A site that mixes hydrophobic side chains with charged ones poses a chemical problem: a binder must cover the nonpolar surface without leaving polar groups buried and unpaired. The target here, a cytidyltransferase-like domain-containing protein from the Patescibacteria group, presents such a mixture across helices, strands and loops. All structures and effects described are predictions, and none rests on a measurement.

Target sequence: MKKTGMVFGVFDCLHEGHKYFLAEAAKQCDELFVVVATDEVVEELKGHYPERTYENRVGALKVFNARFQVLPGDEIVGSWEVFEKVRPDIVFLGYDQEAIAEELRQRKMPFLFLDAHHPERYKSSLMHLE

Starting antibody Fv: VH: QVQLVQSGAEVKKPGSSVKVSCKASGYTLSDYETHWVRQAPGQGLEWIGYIVAVIDLTEYNQKFKDKATITADESTNTAYMELSSLRSEDTAVYYCARGGGGFSYWGQGTLVTVSS VL: DIQMTQSPSTLSASVGDRVTITCSASSSIFPLHWYQQKPGKAPKLLIYTVDDLQSGVPARFSGSGSGTEFTLTISSLQPDDFATYYCHQDYSDENTFGQGTKVEVK

Predicted complex (target, then binder):
């Protein structure tokens, strides 16, 4: 059976920590959906725009792995409309994505934490779920 | 308070099998990878494989794919590794470990001794 | 699979010495982790992702490197540091450990 995975993030200025997280996620599924926060959502959540535009961030992800299925994050924070487009078999989470884990528990959706040590390397992309 | 507690030492005859348990406490086993590593007497560490319990995904070191079977039971929060067709060179301490950016938590180890 | 070779295999040192252990990978990797193991005990994570110190590990331990070459350094060896050290890569589908470096009393 083909397994679909999903990850969430800003992925601004793609660095080795992002690449490690994405590679680990990709190893554990047949198809990986990468949900990328839009510029406006990042500004809403963090108080500043990302260093790279949404389009540039998507481009860097596809250069890293052309097989990634990149989707924009929801325009309305907390709506989780992305799950109507794709219902993944598993969601992979970084250290600082506990708010997403809680949402997935409520929805009874499988997830796996890939890194419990160093949240700054994987993001700053928790939507805000503060 | 994260802890992995393994089953006790085993003495086995060649050709038999053994199943080692690894009970997680302080966290939900299916939220993390569980890895297995062995160490023969006086030797280094060898990675055996891992399980992603929530989707029953396993990966093995090629050397062990016909030797080891890794499983998990979410209801008891316990991972298992079964070793089959035991030979004397399978004598080792077997560890379970929680994955996620290096192995930060390890079981205490289970000595499996294979002798006639 | 990716082969990990540690150097030296055995190192004799005195308390207060600066100790350097290297780990060479057969191809470029990221990340790399370091463990300490004492006889009869499970390994203990020291350094994860090349250079990040695990909680509770003394500041005299540090890691560095990139590509195929990585280094664990103990700035001033203490009596508690006589042990065997392993590097570990989880970059590829098959994890591999280096063969180990035993740091023993001179």
């Amino acid at each position: 059976m083909k397994k679909t995975g999903m990850v969430f993030g800003v992925f601004d200025c793609l660095h080795e920590g992002h690449k490690y997280f994405l590679a680990e996620a990709a190893k554990q599924c047949d198809e990986l959906f990468v949900v990328v926060a839009t510029d406006e959502v990042v500004e809403e959540l963090k108080g500043h725009y990302p260093e790279r535009t949404y389009e540039n961030r998507v481009g860097a992800l596809k250069v890293f792995n052309a097989r990634f299925q990149v989707l924009p994050g929801d325009e309305i924070v907390g709506s989780w409309e992305v799950f109507e487009k794709v219902r993944p078999d598993i969601v992979f989470l970084g250290y600082d994505q506990e708010a997403i884990a809680e949402e997935l528990r409520q929805r009874k959706m499988p997830f796996l934490f890939l890194d419990a040590h160093h949240p700054e390397r994987y993001k700053s992309s928790l939507m805000h779920l503060e | 308070q994260v802890q992995l507690v393994q089953s006790g030492a085993e003495v086995k005859k060649p050709g038999s099998s053994v199943k080692v348990s690894c009970k997680a406490s302080g966290y939900t086993l299916s939220d993390y990878e569980t890895h297995w590593v062995r160490q023969a007497p006086g030797q280094g560490l060898e990675w055996i494989g891992y399980i992603v319990a929530v989707i029953d995904l396993t990966e093995y070191n090629q050397k062990f794919k016909d030797k080891a079977t890794i499983t998990a039971d979410e209801s008891t929060n316990t991972a298992y590794m079964e070793l089959s067709s035991l030979r004397s060179e399978d004598t080792a301490v077997y560890y379970c470990a929680r994955g996620g950016g290096g192995f930060s938590y390890w079981g205490q180890g289970t000595l499996v001794t294979v002798s006639s | 699979d990716i082969q990990m070779t540690q150097s030296p295999s055995t190192l004799s040192a005195s308390v207060g010495d600066r100790v350097t252990i290297t780990c060479s990978a057969s191809s470029s990797i990221f990340p790399l982790h370091w463990y300490q193991q004492k006889p009869g005990k499970a390994p203990k994570l020291l350094i994860y992702t090349v250079d990040d110190l695990q909680s509770g590990v003394p500041a005299r331990f540090s890691g560095s490197g990139s590509g195929t070459e990585f280094t664990l350094t103990i700035s001033s060896l203490q009596p508690d540091d006589f042990a065997t050290y392993y590097c570990h890569q989880d970059y590829s589908d098959e994890n591999t450990f280096g063969q180990g470096t035993k740091v023993e009393v001179k």

Numbering runs sequentially along each chain. Binder residues are marked VH or VL, and unmarked residues belong to the target.

## Step 1: VH position 100

VH p.Gly100Val adds a branched side chain to a CDR-H3 glycine that only grazes Leu114 through His117. The predicted verdict is that binding worsens. The valine reaches Glu24 and Leu114, but VH Gly101 loses its backbone hydrogen bond to Leu114 and VH Ile55 leaves Lys3. The added bulk probably displaces the loop.

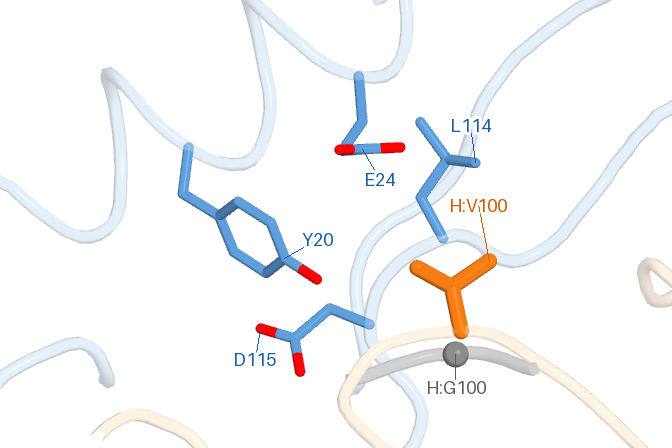
VH p.Gly100Val near Tyr20, Glu24 and Leu114, with the old residue gray, the new one orange and target residues blue. Dashes in these pictures mark polar contacts in a single prediction; the text counts only contacts that most of the models share.

## Step 2: VH position 55

VH p.Ile55Pro replaces a CDR-H2 isoleucine resting against Lys3 and Ile90. Its computed effect is to weaken binding greatly. No reliable binding arrangement emerges, so new contacts cannot be read, though proline may both distort the loop and remove nonpolar cover.

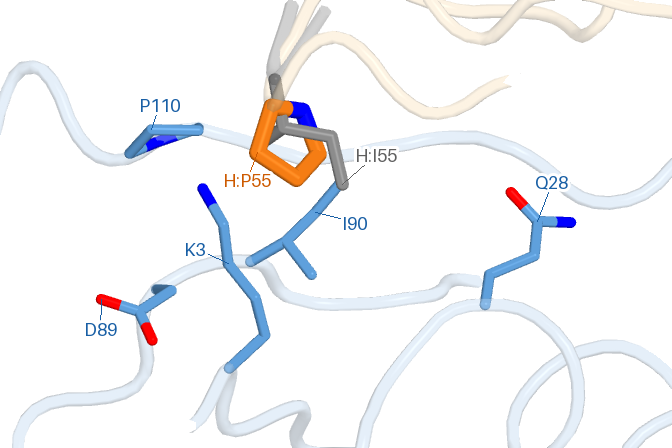
VH p.Ile55Pro near Lys3, Ile90 and Pro110.

## Step 3: VH position 32

VH p.Tyr32Arg exchanges a CDR-H1 ring that contacts Phe113 and Ala116 for a flexible cation. Following this mutation, predicted binding is sharply reduced. The complex cannot be modelled with confidence; plausibly, a charge suits this nonpolar patch poorly.

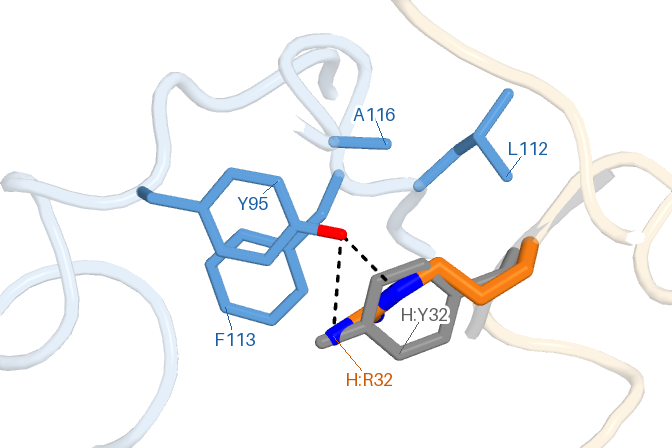
VH p.Tyr32Arg near Tyr95, Phe113 and Ala116.

## Step 4: VH position 30

VH p.Ser30Thr adds a methyl group to a CDR-H1 serine in faint contact with Phe111 and Leu112. The result is a tighter predicted binder than the starting design, and the mutation is carried forward. Threonine merely brushes Phe111, so the contacts do not explain the gain.

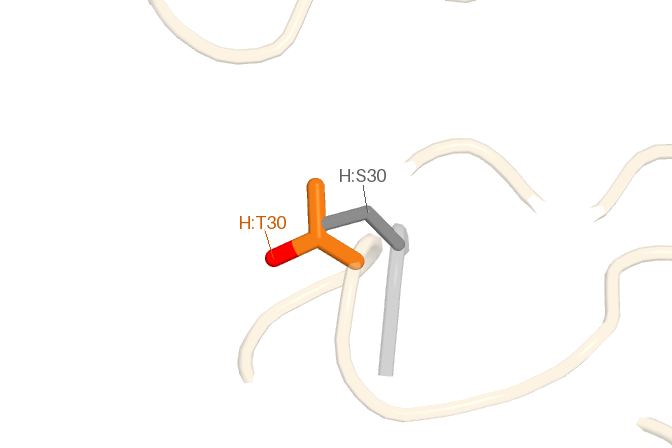
VH p.Ser30Thr, with no target residue near enough to be drawn.

## Step 5: VH position 101

VH p.Gly101Val alters a CDR-H3 glycine whose backbone, in the best design so far, hydrogen-bonds to Tyr20. The binder bearing it is expected to engage the target far less tightly. No trustworthy placement is found. The loop may need glycine's small size or conformational freedom to approach the target.

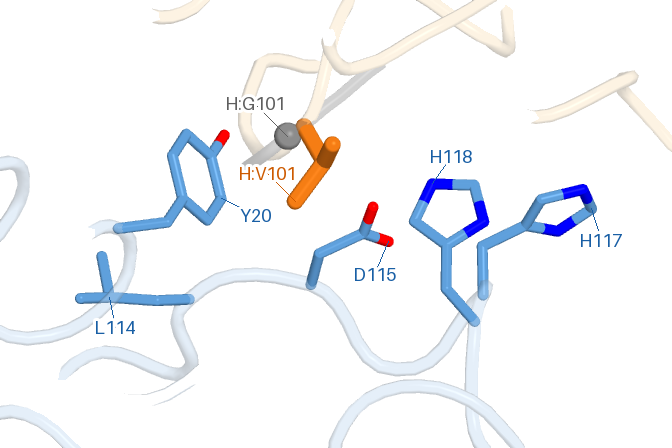
VH p.Gly101Val near Tyr20, Leu114 and His117.

## Step 6: VL position 31

VL p.Pro31Thr replaces a CDR-L1 proline lying against Tyr20. The computed verdict is that binding holds steady, so proline stays. Threonine keeps that contact, while VL Phe30 trades Glu16 and Tyr20 for Ala23 and Phe64, perhaps an even exchange.

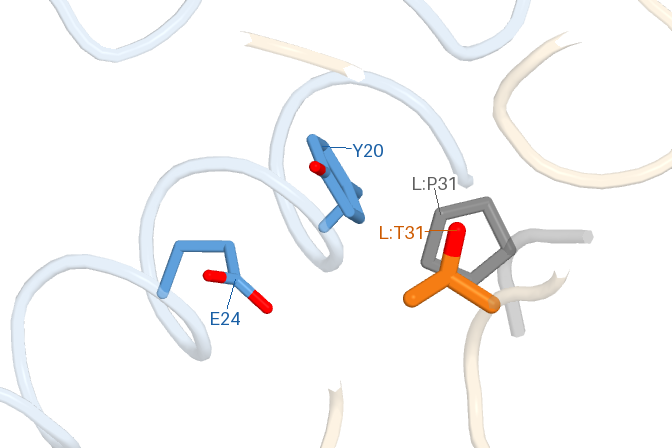
VL p.Pro31Thr near Tyr20 and Glu24.

## Step 7: VH position 54

VH p.Val54Ala shortens a CDR-H2 side chain that sits on Pro110. Its predicted effect is to leave binding about as it is, and valine is retained. Alanine only skims Pro110 and Phe111, and contacts lapse between VH Asp31 and the Phe113 surface, VH Gly101 and Tyr20, and VL Phe30 and Glu16. Valine's contribution seems modest, though why the other losses cost so little is unclear.

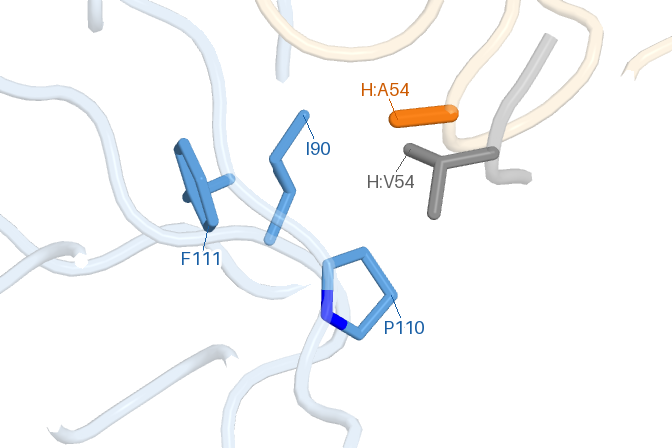
VH p.Val54Ala near Ile90, Pro110 and Phe111.

## Step 8: VL position 52

VL p.Asp52Tyr puts an aromatic ring in place of a CDR-L2 carboxylate at the fringe of Pro119 and Glu120. Following this mutation, modelled binding is reduced. Tyrosine finds no lasting partner, and neighbouring VL Asp51 loses its salt bridge to Arg121, which may contribute to the decline.

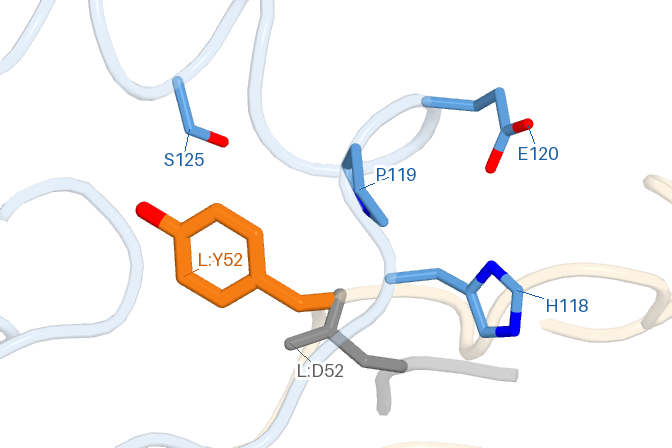
VL p.Asp52Tyr near His118, Pro119 and Glu120.

## Step 9: VH position 52

VH p.Val52Met lengthens a CDR-H2 side chain that meets Leu112. The result is a far looser predicted binder than the best design so far. Methionine reaches Gln28 and Phe92 as well as Leu112, but VH Glu33 parts from Leu112, VH Gly101 from Tyr20, and VL Phe30 from Glu16. The longer chain probably wedges the surfaces apart, outweighing its local gains.

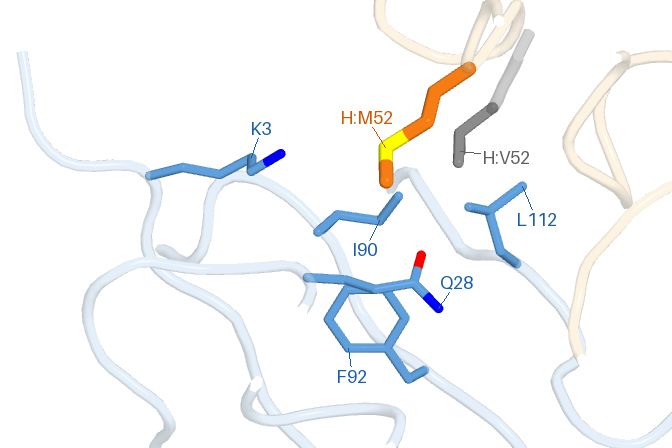
VH p.Val52Met near Gln28, Phe92 and Leu112.

## Step 10: VL position 31

VL p.Pro31Ala swaps the proline beside Tyr20 for a small, unbranched residue. The binder bearing it is predicted to engage the target more tightly, and becomes the best design so far. Alanine still touches Tyr20, VH Tyr50 now lies against Gln28 and hydrogen-bonds to it, and VL Phe30 reaches Lys19. The bond from VH Gly101 to Tyr20 and the salt bridge from VL Asp51 to Arg121 are lost. Since threonine brings no gain, small size, rather than removal of proline alone, may let the Fv settle better.

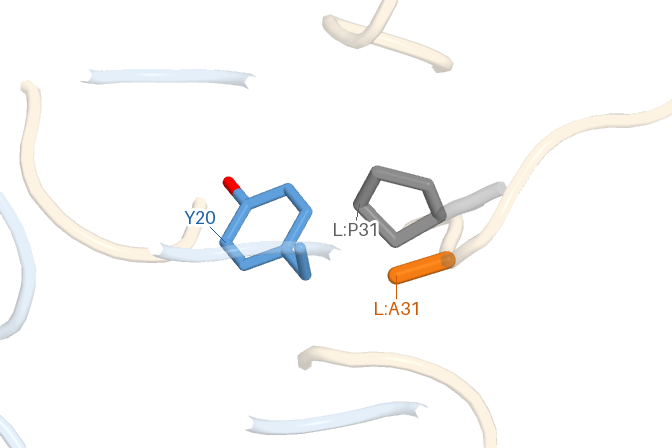
VL p.Pro31Ala near Tyr20.

## Step 11: VL position 33

VL p.His33Leu replaces a CDR-L1 histidine in slight contact with Tyr20. The predicted verdict is that binding worsens. Leucine makes no persistent target contact. Although VL Asp52 now meets Arg121, VH Tyr50 releases Gln28 and VH Gly100 loses a backbone hydrogen bond to His117, suggesting that the histidine helps position the VH loops.

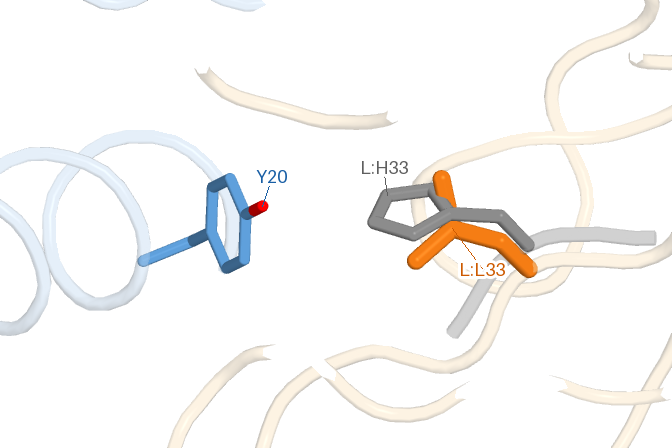
VL p.His33Leu near Tyr20.

## Step 12: VL position 54

VL p.Gln54Ala removes a CDR-L2 amide that hydrogen-bonds to His117. Its computed effect is to leave binding essentially unchanged, so glutamine stays. Alanine has no stable contact with the target. The lost bond may be worth little because water can satisfy the same groups.

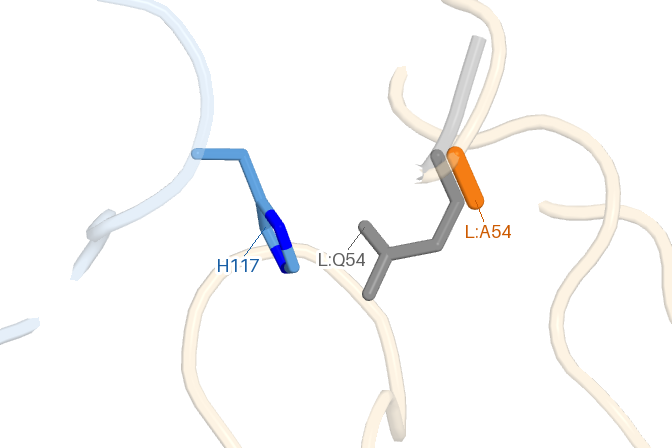
VL p.Gln54Ala near His117.

## Step 13: VL position 30

VL p.Phe30Ile substitutes a branched aliphatic chain for a CDR-L1 ring touching Glu16, Lys19, Tyr20 and Phe64. Following this mutation, predicted binding is enhanced, and the change is kept. Isoleucine retains all those partners but Glu16, and VL His33 closes onto Tyr20. The more compact residue probably lets the loop fit the helical surface more snugly.

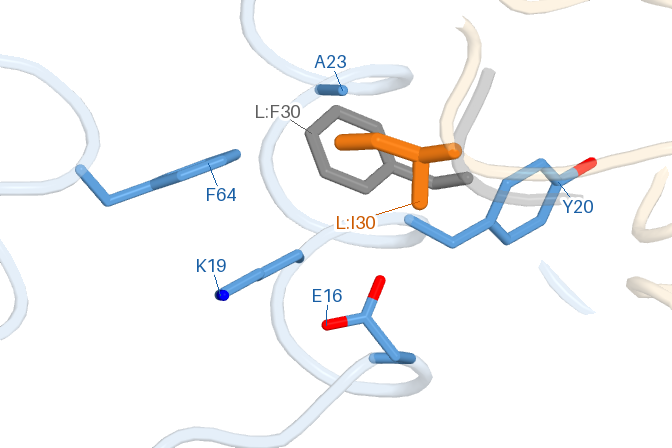
VL p.Phe30Ile near Glu16, Lys19, Tyr20 and Phe64.

## Step 14: VH position 32

VH p.Tyr32Phe removes the hydroxyl from the ring against Phe113 and Ala116. The resulting binder is predicted to be about as tight as the best design so far, and tyrosine remains. Phenylalanine keeps both contacts. Taken with the arginine result, this suggests that the ring matters and the hydroxyl is dispensable.

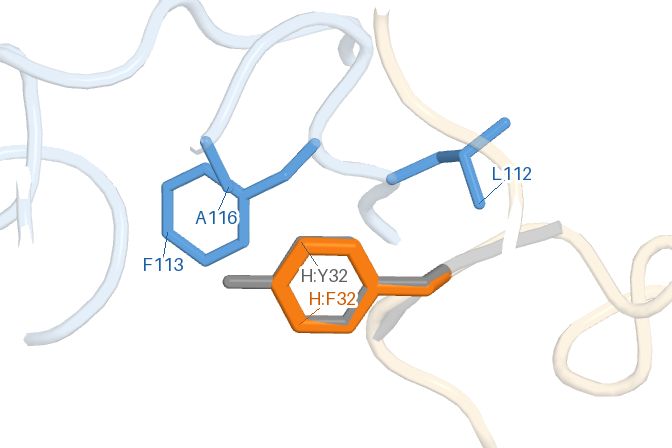
VH p.Tyr32Phe near Leu112, Phe113 and Ala116.

## The resulting design

The best design overall carries VH p.Ser30Thr, VL p.Pro31Ala and VL p.Phe30Ile. It is predicted to bind far better than the starting Fv, through a confidently modelled interface.

Final sequence: VH: QVQLVQSGAEVKKPGSSVKVSCKASGYTLTDYETHWVRQAPGQGLEWIGYIVAVIDLTEYNQKFKDKATITADESTNTAYMELSSLRSEDTAVYYCARGGGGFSYWGQGTLVTVSS VL: DIQMTQSPSTLSASVGDRVTITCSASSSIIALHWYQQKPGKAPKLLIYTVDDLQSGVPARFSGSGSGTEFTLTISSLQPDDFATYYCHQDYSDENTFGQGTKVEVK

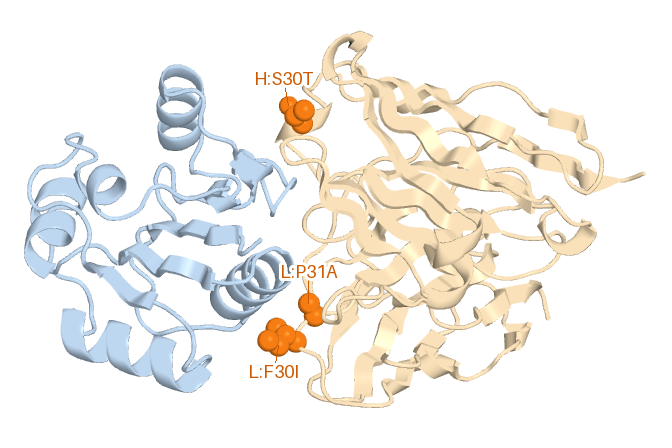
The whole final complex, with the target pale blue, the binder pale orange and side chains that differ from the start as orange spheres.

Along the target's strands and adjoining loops, the predictions favor an aromatic ring at VH 32, a compact valine at VH 52 and isoleucine at VH 55. They also favor glycines at VH 100 and 101, whose backbones bond to Ala116, Leu114 and His117. VH Asp31 adds a salt bridge to Arg105, although its worth is untested.

On the helical face around Tyr20, they favor isoleucine at VL 30, alanine at VL 31 and histidine at VL 33. Hydrogen bonds from VL Asp90 to Tyr20 and from VH Tyr50 to Gln28 accompany this fit. At the margins, threonine is preferred to serine at VH 30 and aspartate to tyrosine at VL 52, while position 54 of either chain tolerates alanine.

The changes to avoid, by these predictions, are added bulk at the two CDR-H3 glycines or VH 52, proline at VH 55, arginine at VH 32 and leucine at VL 33.